The target was uS15, a protein of the small subunit of the bacterial ribosome. Its site was a mostly helical surface, bordered by loops, that drew on both ends of the chain.

Target sequence: MSLNSADKATIVKEYQRSDKDTGSPEVQVSIITSRIKYLTEHFKEHKKDFHSRRGLQELVNKRRKLLKYLKRTNEARYQTLIQSLELRDSY

Starting nanobody, numbered sequentially rather than by an antibody scheme: QVQLVETGGGLVQPGGSLRLSCTASGFTFSSKGMTWYRQAPGKQRELVAVIGSSDDRTNYTDSVRGRFTISRDNTKNMVYLQMNSLKPEDTAVYYCNVIGSDSWGQGTQVTVSS

On the target, one side of the site held K13, E14, Y15, Q16 and R17, with E26 nearby. The other held the helix from A76 to S84, flanked by N74 and E86. Every structure and binding outcome here was computed, and none was measured. Each mutant was made from the current lead and compared with it.

## Mutant 1: G52->V

G52, in the binder's CDR2, only grazed target E14. Valine was predicted to boost binding, and this mutant became the current lead.

V52 packed against target S84, plausibly filling space that glycine had left empty. Binder G33 and S53 gained hydrogen bonds to target E14, while binder R57 left E14 and Y15 for E86.

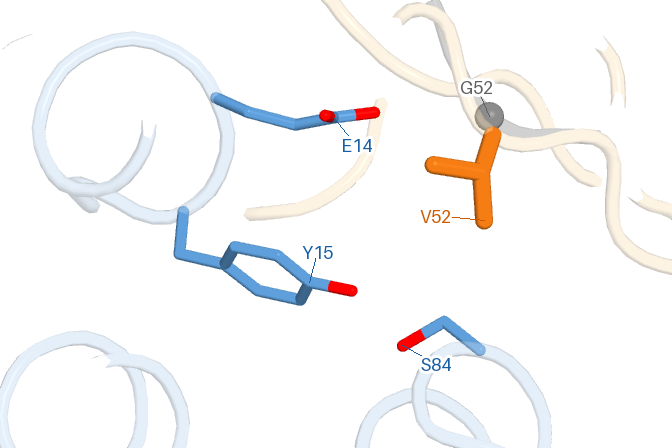
G52->V beside target E14, Y15 and S84, with the old side chain gray, the new one orange and target residues blue. The close-ups each come from a single predicted structure, whose polar contacts are dashed; a bond that most other predictions lack is treated as absent in the text.

## Mutant 2: K32->Y

In CDR1, K32 hydrogen-bonded to the backbone of target K13, E14 and Q16 and lay against E14. The calculation strongly disfavored tyrosine.

Y32 merely brushed target K13. Lysine's flexible chain and ammonium tip can serve several backbone carbonyls at once, which a rigid ring probably could not.

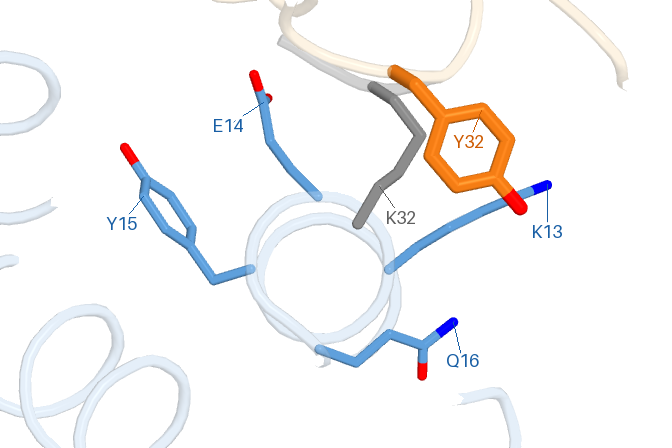
K32->Y with target K13, E14, Y15 and Q16.

## Mutant 3: S31->A/K32->F/D102->S

Binder S31 rested on target K13, K32 bonded to the neighboring target backbone, and D102 in CDR3 formed a salt bridge with target R17. Replacing all three was predicted to weaken binding greatly.

No reliable complex emerged. Phenylalanine cannot supply lysine's hydrogen bonds, nor serine aspartate's charge, but the damage could not be assigned to one change.

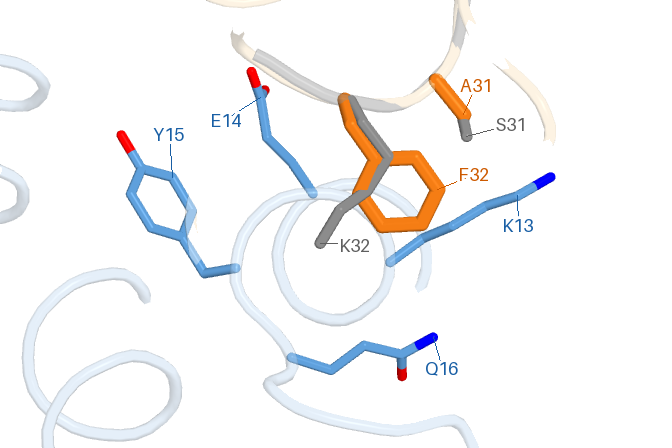
K32->F and S31->A, laid onto the earlier design's pose, near target K13 to Q16.

## Mutant 4: S31->A

This change isolated S31, the CDR1 residue against target K13. Predicted binding was essentially unchanged, and serine stayed.

Alanine made the same contact, suggesting that the hydroxyl mattered little and that mutant 3 had suffered mainly from its other changes.

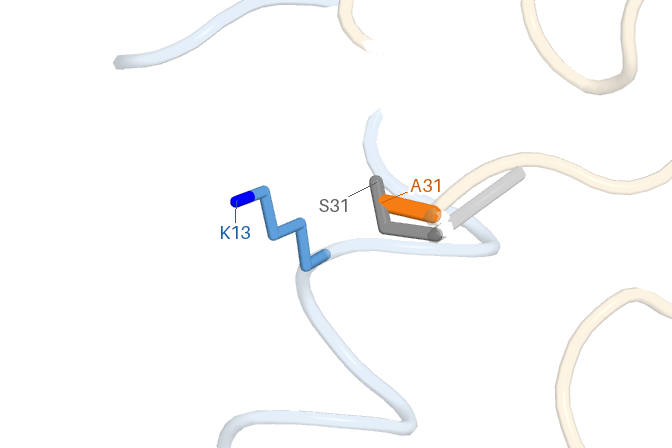
S31->A beside target K13.

## Mutant 5: S101->R

S101 in CDR3 had no persistent contact with the target. The calculation neither favored nor disfavored arginine, and it was not kept.

R101 lay against target R17, hydrogen-bonded to its backbone and formed a salt bridge with target D19. An exposed ion pair may barely repay the cost of shedding water and ordering a long side chain.

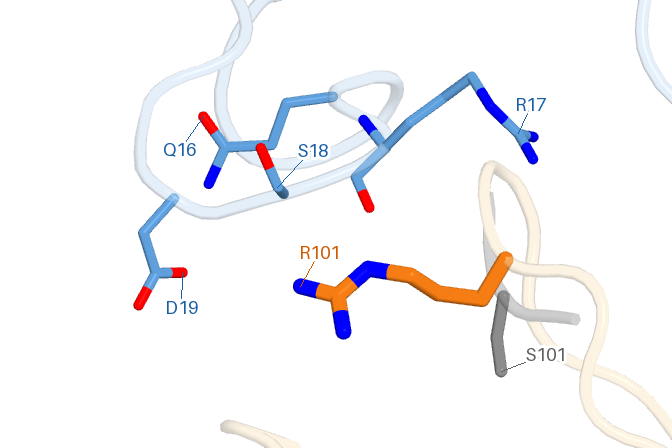
S101->R with target Q16, R17, S18 and D19.

## Mutant 6: G100->D

G100 in CDR3 lightly touched target Q16 and R17. Aspartate was predicted to diminish binding sharply.

D100 packed on target R17 and bonded to it through its own backbone, but also sat against target E26. Repulsion between the two carboxylates was the likely cost. Binder L47 and N59 also lost packing on target Q79 and Q83, respectively.

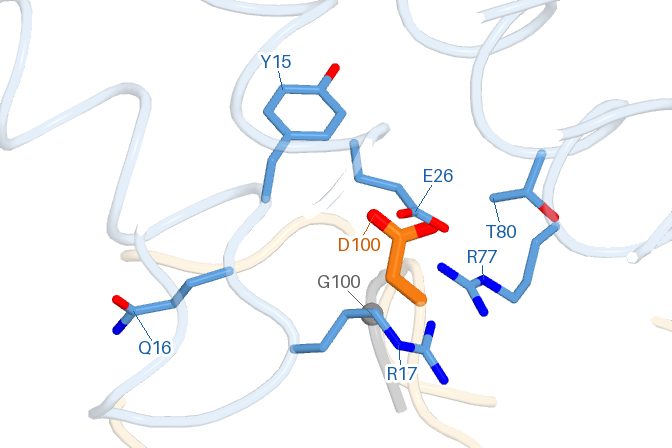
G100->D among target Y15, Q16, R17 and E26.

## Mutant 7: G33->S/S53->Q/R57->K

G33 in CDR1 and S53 in CDR2 hydrogen-bonded to target E14, while R57 in CDR2 bonded to the backbone of target S84 and paired with E86. The combination was heavily disfavored by the calculation.

The complex could not be modelled with confidence. Larger residues may have crowded target E14, and lysine offers fewer hydrogen bonds than arginine, but neither explanation was tested alone.

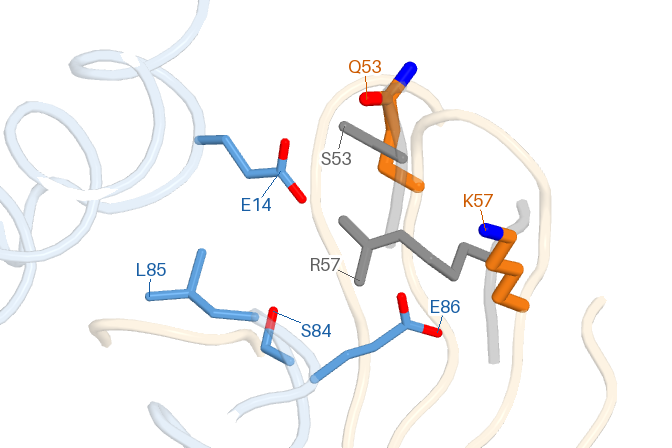
R57->K and S53->Q with target E14, S84, L85 and E86.

## Mutant 8: I99->F

I99 in CDR3 packed against target Y15. With phenylalanine, binding was predicted to strengthen, and the mutant took over as the current lead.

F99 reached target E14, Y15, T80 and S84, and binder T35 came to rest on T80. The broad ring appeared to bridge the two sides of the site, covering surface beyond isoleucine's reach.

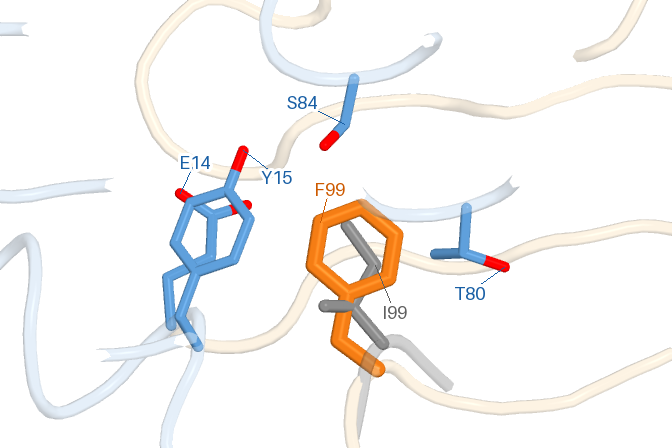
I99->F amid target E14, Y15, T80 and S84.

## Mutant 9: S31->A

In the new lead, S31 only skimmed target K13 and E14. Alanine left predicted binding about level, so the lead stood.

A31 packed on target K13, a small contact that apparently added little.

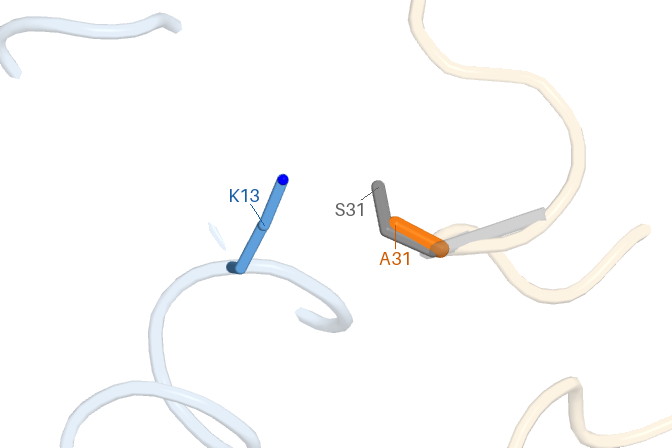
S31->A next to target K13.

## Mutant 10: T35->F

T35 in CDR1 lay against target T80. Phenylalanine here was predicted to weaken binding.

F35 still touched target T80 but found no new partner, and the backbone bond from binder G100 to target R17 disappeared. The ring may have been too bulky, displacing CDR3.

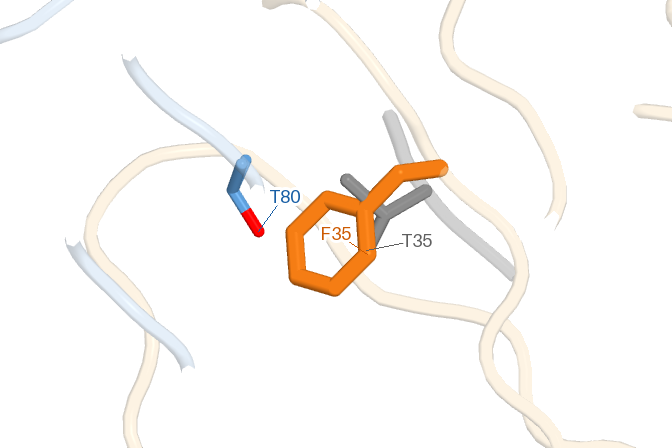
T35->F against target T80.

## Mutant 11: S31->I/G33->A/R57->K

Binder S31 grazed target K13 and E14, the G33 backbone bonded to E14, and R57 held target S84 and E86. Together, the changes were predicted to diminish binding severely.

I31 packed on target K13, and A33 kept the bond to E14. K57, however, lost arginine's contacts and approached target K37, a like charge. Binder T35 also left target T80, and binder Y37 left A76. Lysine at 57 was a plausible culprit, shared with mutant 7, but both mutants also altered G33.

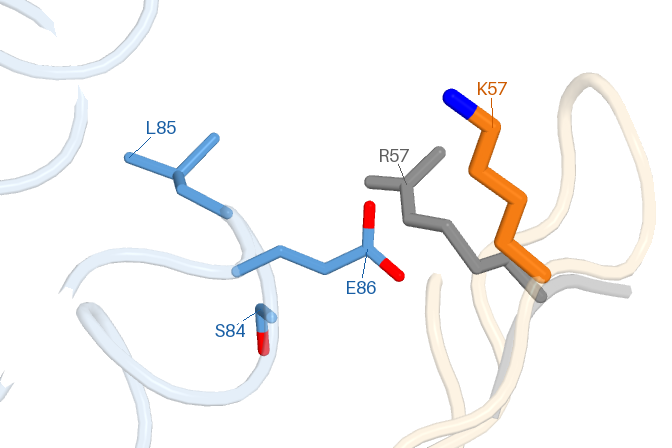
R57->K near target S84, L85 and E86.

## Mutant 12: S31->G/K32->R/S53->Y

Binder S31 sat at the edge of target K13 and E14, K32 bonded to the backbone of K13, E14 and Q16, and S53 held E14 through both backbone and side chain. The calculation disfavored this set.

G31 remained peripheral, R32 retained only the bond to target Q16, and Y53 only its backbone bond to E14. A new backbone bond from binder S54 to E14 apparently did not compensate. Positive charge alone seemed insufficient at 32, although the accompanying changes left this uncertain.

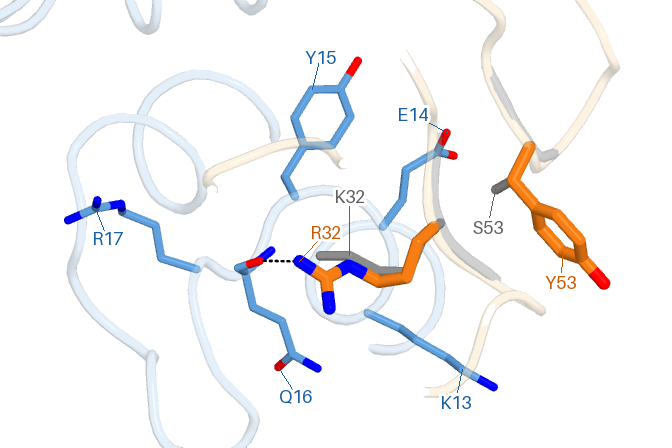
K32->R and S53->Y along target K13 to R17.

## Mutant 13: T35->V/V50->P/G100->S

Binder T35 touched target T80, V50 in CDR2 lay on target Q83 and S84, and the G100 backbone bonded to target R17. The calculation favored the trio, which became the current lead.

V35 and P50 preserved their predecessors' packing. S100 kept the bond to target R17, added one to the Y15 backbone and packed on E26. Binder Y37 gained a bond to the target T80 backbone, while V52 lost its contact with S84. Unlike the earlier phenylalanine, valine matched threonine's size, and unlike aspartate, serine brought no charge to E26. Either could have helped, as could proline's rigidity, but no change was isolated.

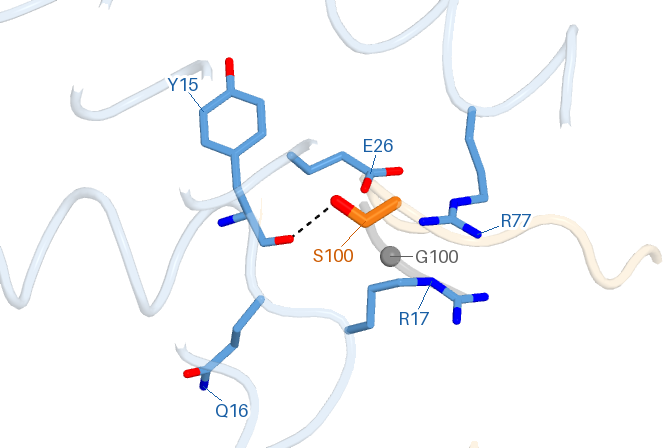
G100->S with target Y15, Q16, R17, E26 and R77.

## Mutant 14: S31->A

S31 still made only glancing contact with target K13 and E14. Alanine made no appreciable difference to predicted binding and was not adopted.

A31 touched the same residues just as lightly, as befitted a position on the rim.

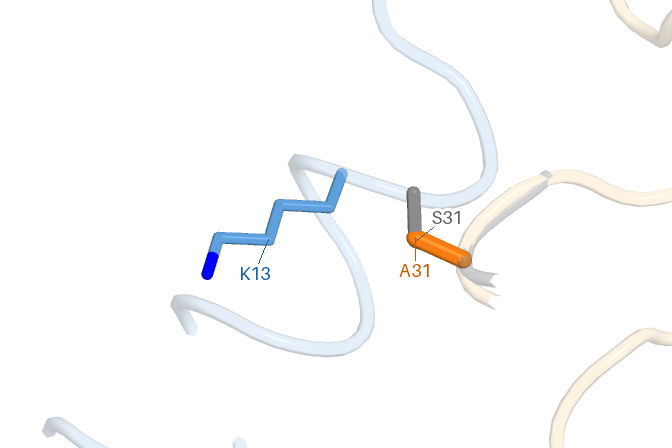
S31->A near target K13.

## Mutant 15: F99->S

F99 in CDR3 spanned target E14, Y15, T80 and S84. Serine was predicted to weaken binding drastically.

No dependable binding mode remained. Such a small polar residue probably left a gap at the center of the interface, which isoleucine had partly filled and phenylalanine had filled better.

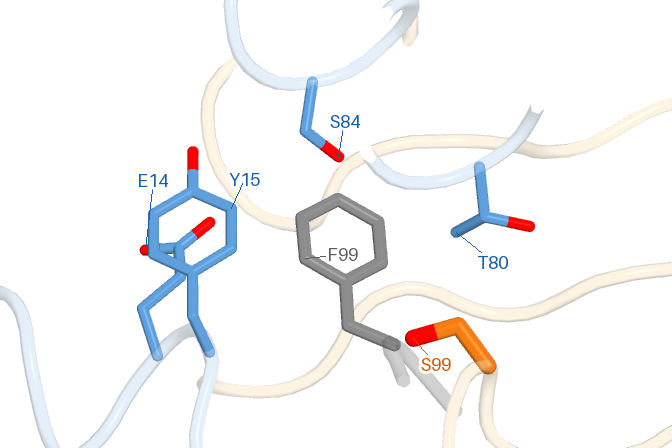
F99->S with target E14, Y15, T80 and S84.

## Mutant 16: P50->S/N59->Q/F99->S

Binder P50 lay on target Q83 and S84, N59 in CDR2 hydrogen-bonded to Q83 and touched E86, and F99 bridged the site. The calculation strongly disfavored replacing them.

Again the complex was poorly defined. F99->S alone had done as much, so little could be learned about the other two changes.

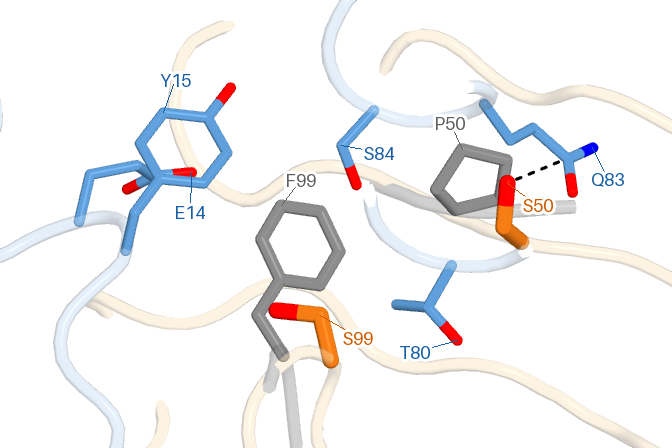
F99->S and P50->S with target E14, Y15, T80, Q83 and S84.

## The resulting design

Mutant 13 was the best overall, carrying T35->V/V50->P/G52->V/I99->F/G100->S. It had a confidently modelled interface and was predicted to bind far more strongly than the starting nanobody.

Final sequence: QVQLVETGGGLVQPGGSLRLSCTASGFTFSSKGMVWYRQAPGKQRELVAPIVSSDDRTNYTDSVRGRFTISRDNTKNMVYLQMNSLKPEDTAVYYCNVFSSDSWGQGTQVTVSS

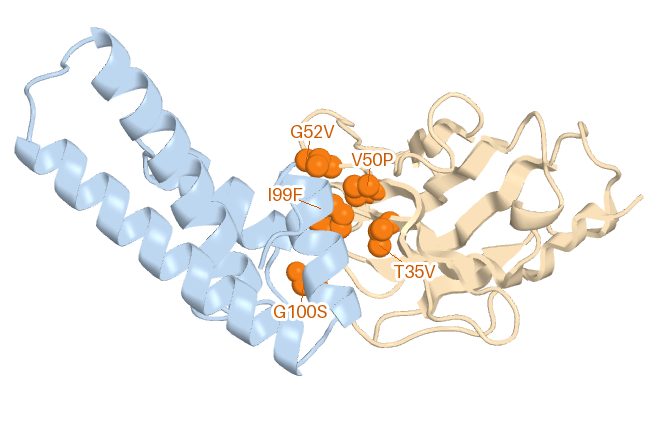
The whole final complex, with the target pale blue, the binder pale orange and side chains that differ from the start as orange spheres.

## What the target wanted

The predictions favored a large hydrophobic ring at binder position 99, bridging target Y15 and T80, and lysine at 32, bonding to the target backbone around E14 and Q16. Valine was preferred to glycine at 52. Combined changes gave less certain support to compact nonpolar residues at 35 and 50, a small neutral hydrogen bonder at 100, and retention of G33, S53 and R57.

In the final model, binder R57 and D102 formed salt bridges with target E86 and R17, respectively. Binder N59 and framework Y37, L47 and W104 lined the helix from A76 to S84, although their individual contributions were not established.

The calculations argued against aromatics at binder positions 32 and 35, negative charge at 100 beside target E26, and a small polar residue at 99. Alanine at 31 and arginine at 101 offered no predicted gain, even where they added contacts.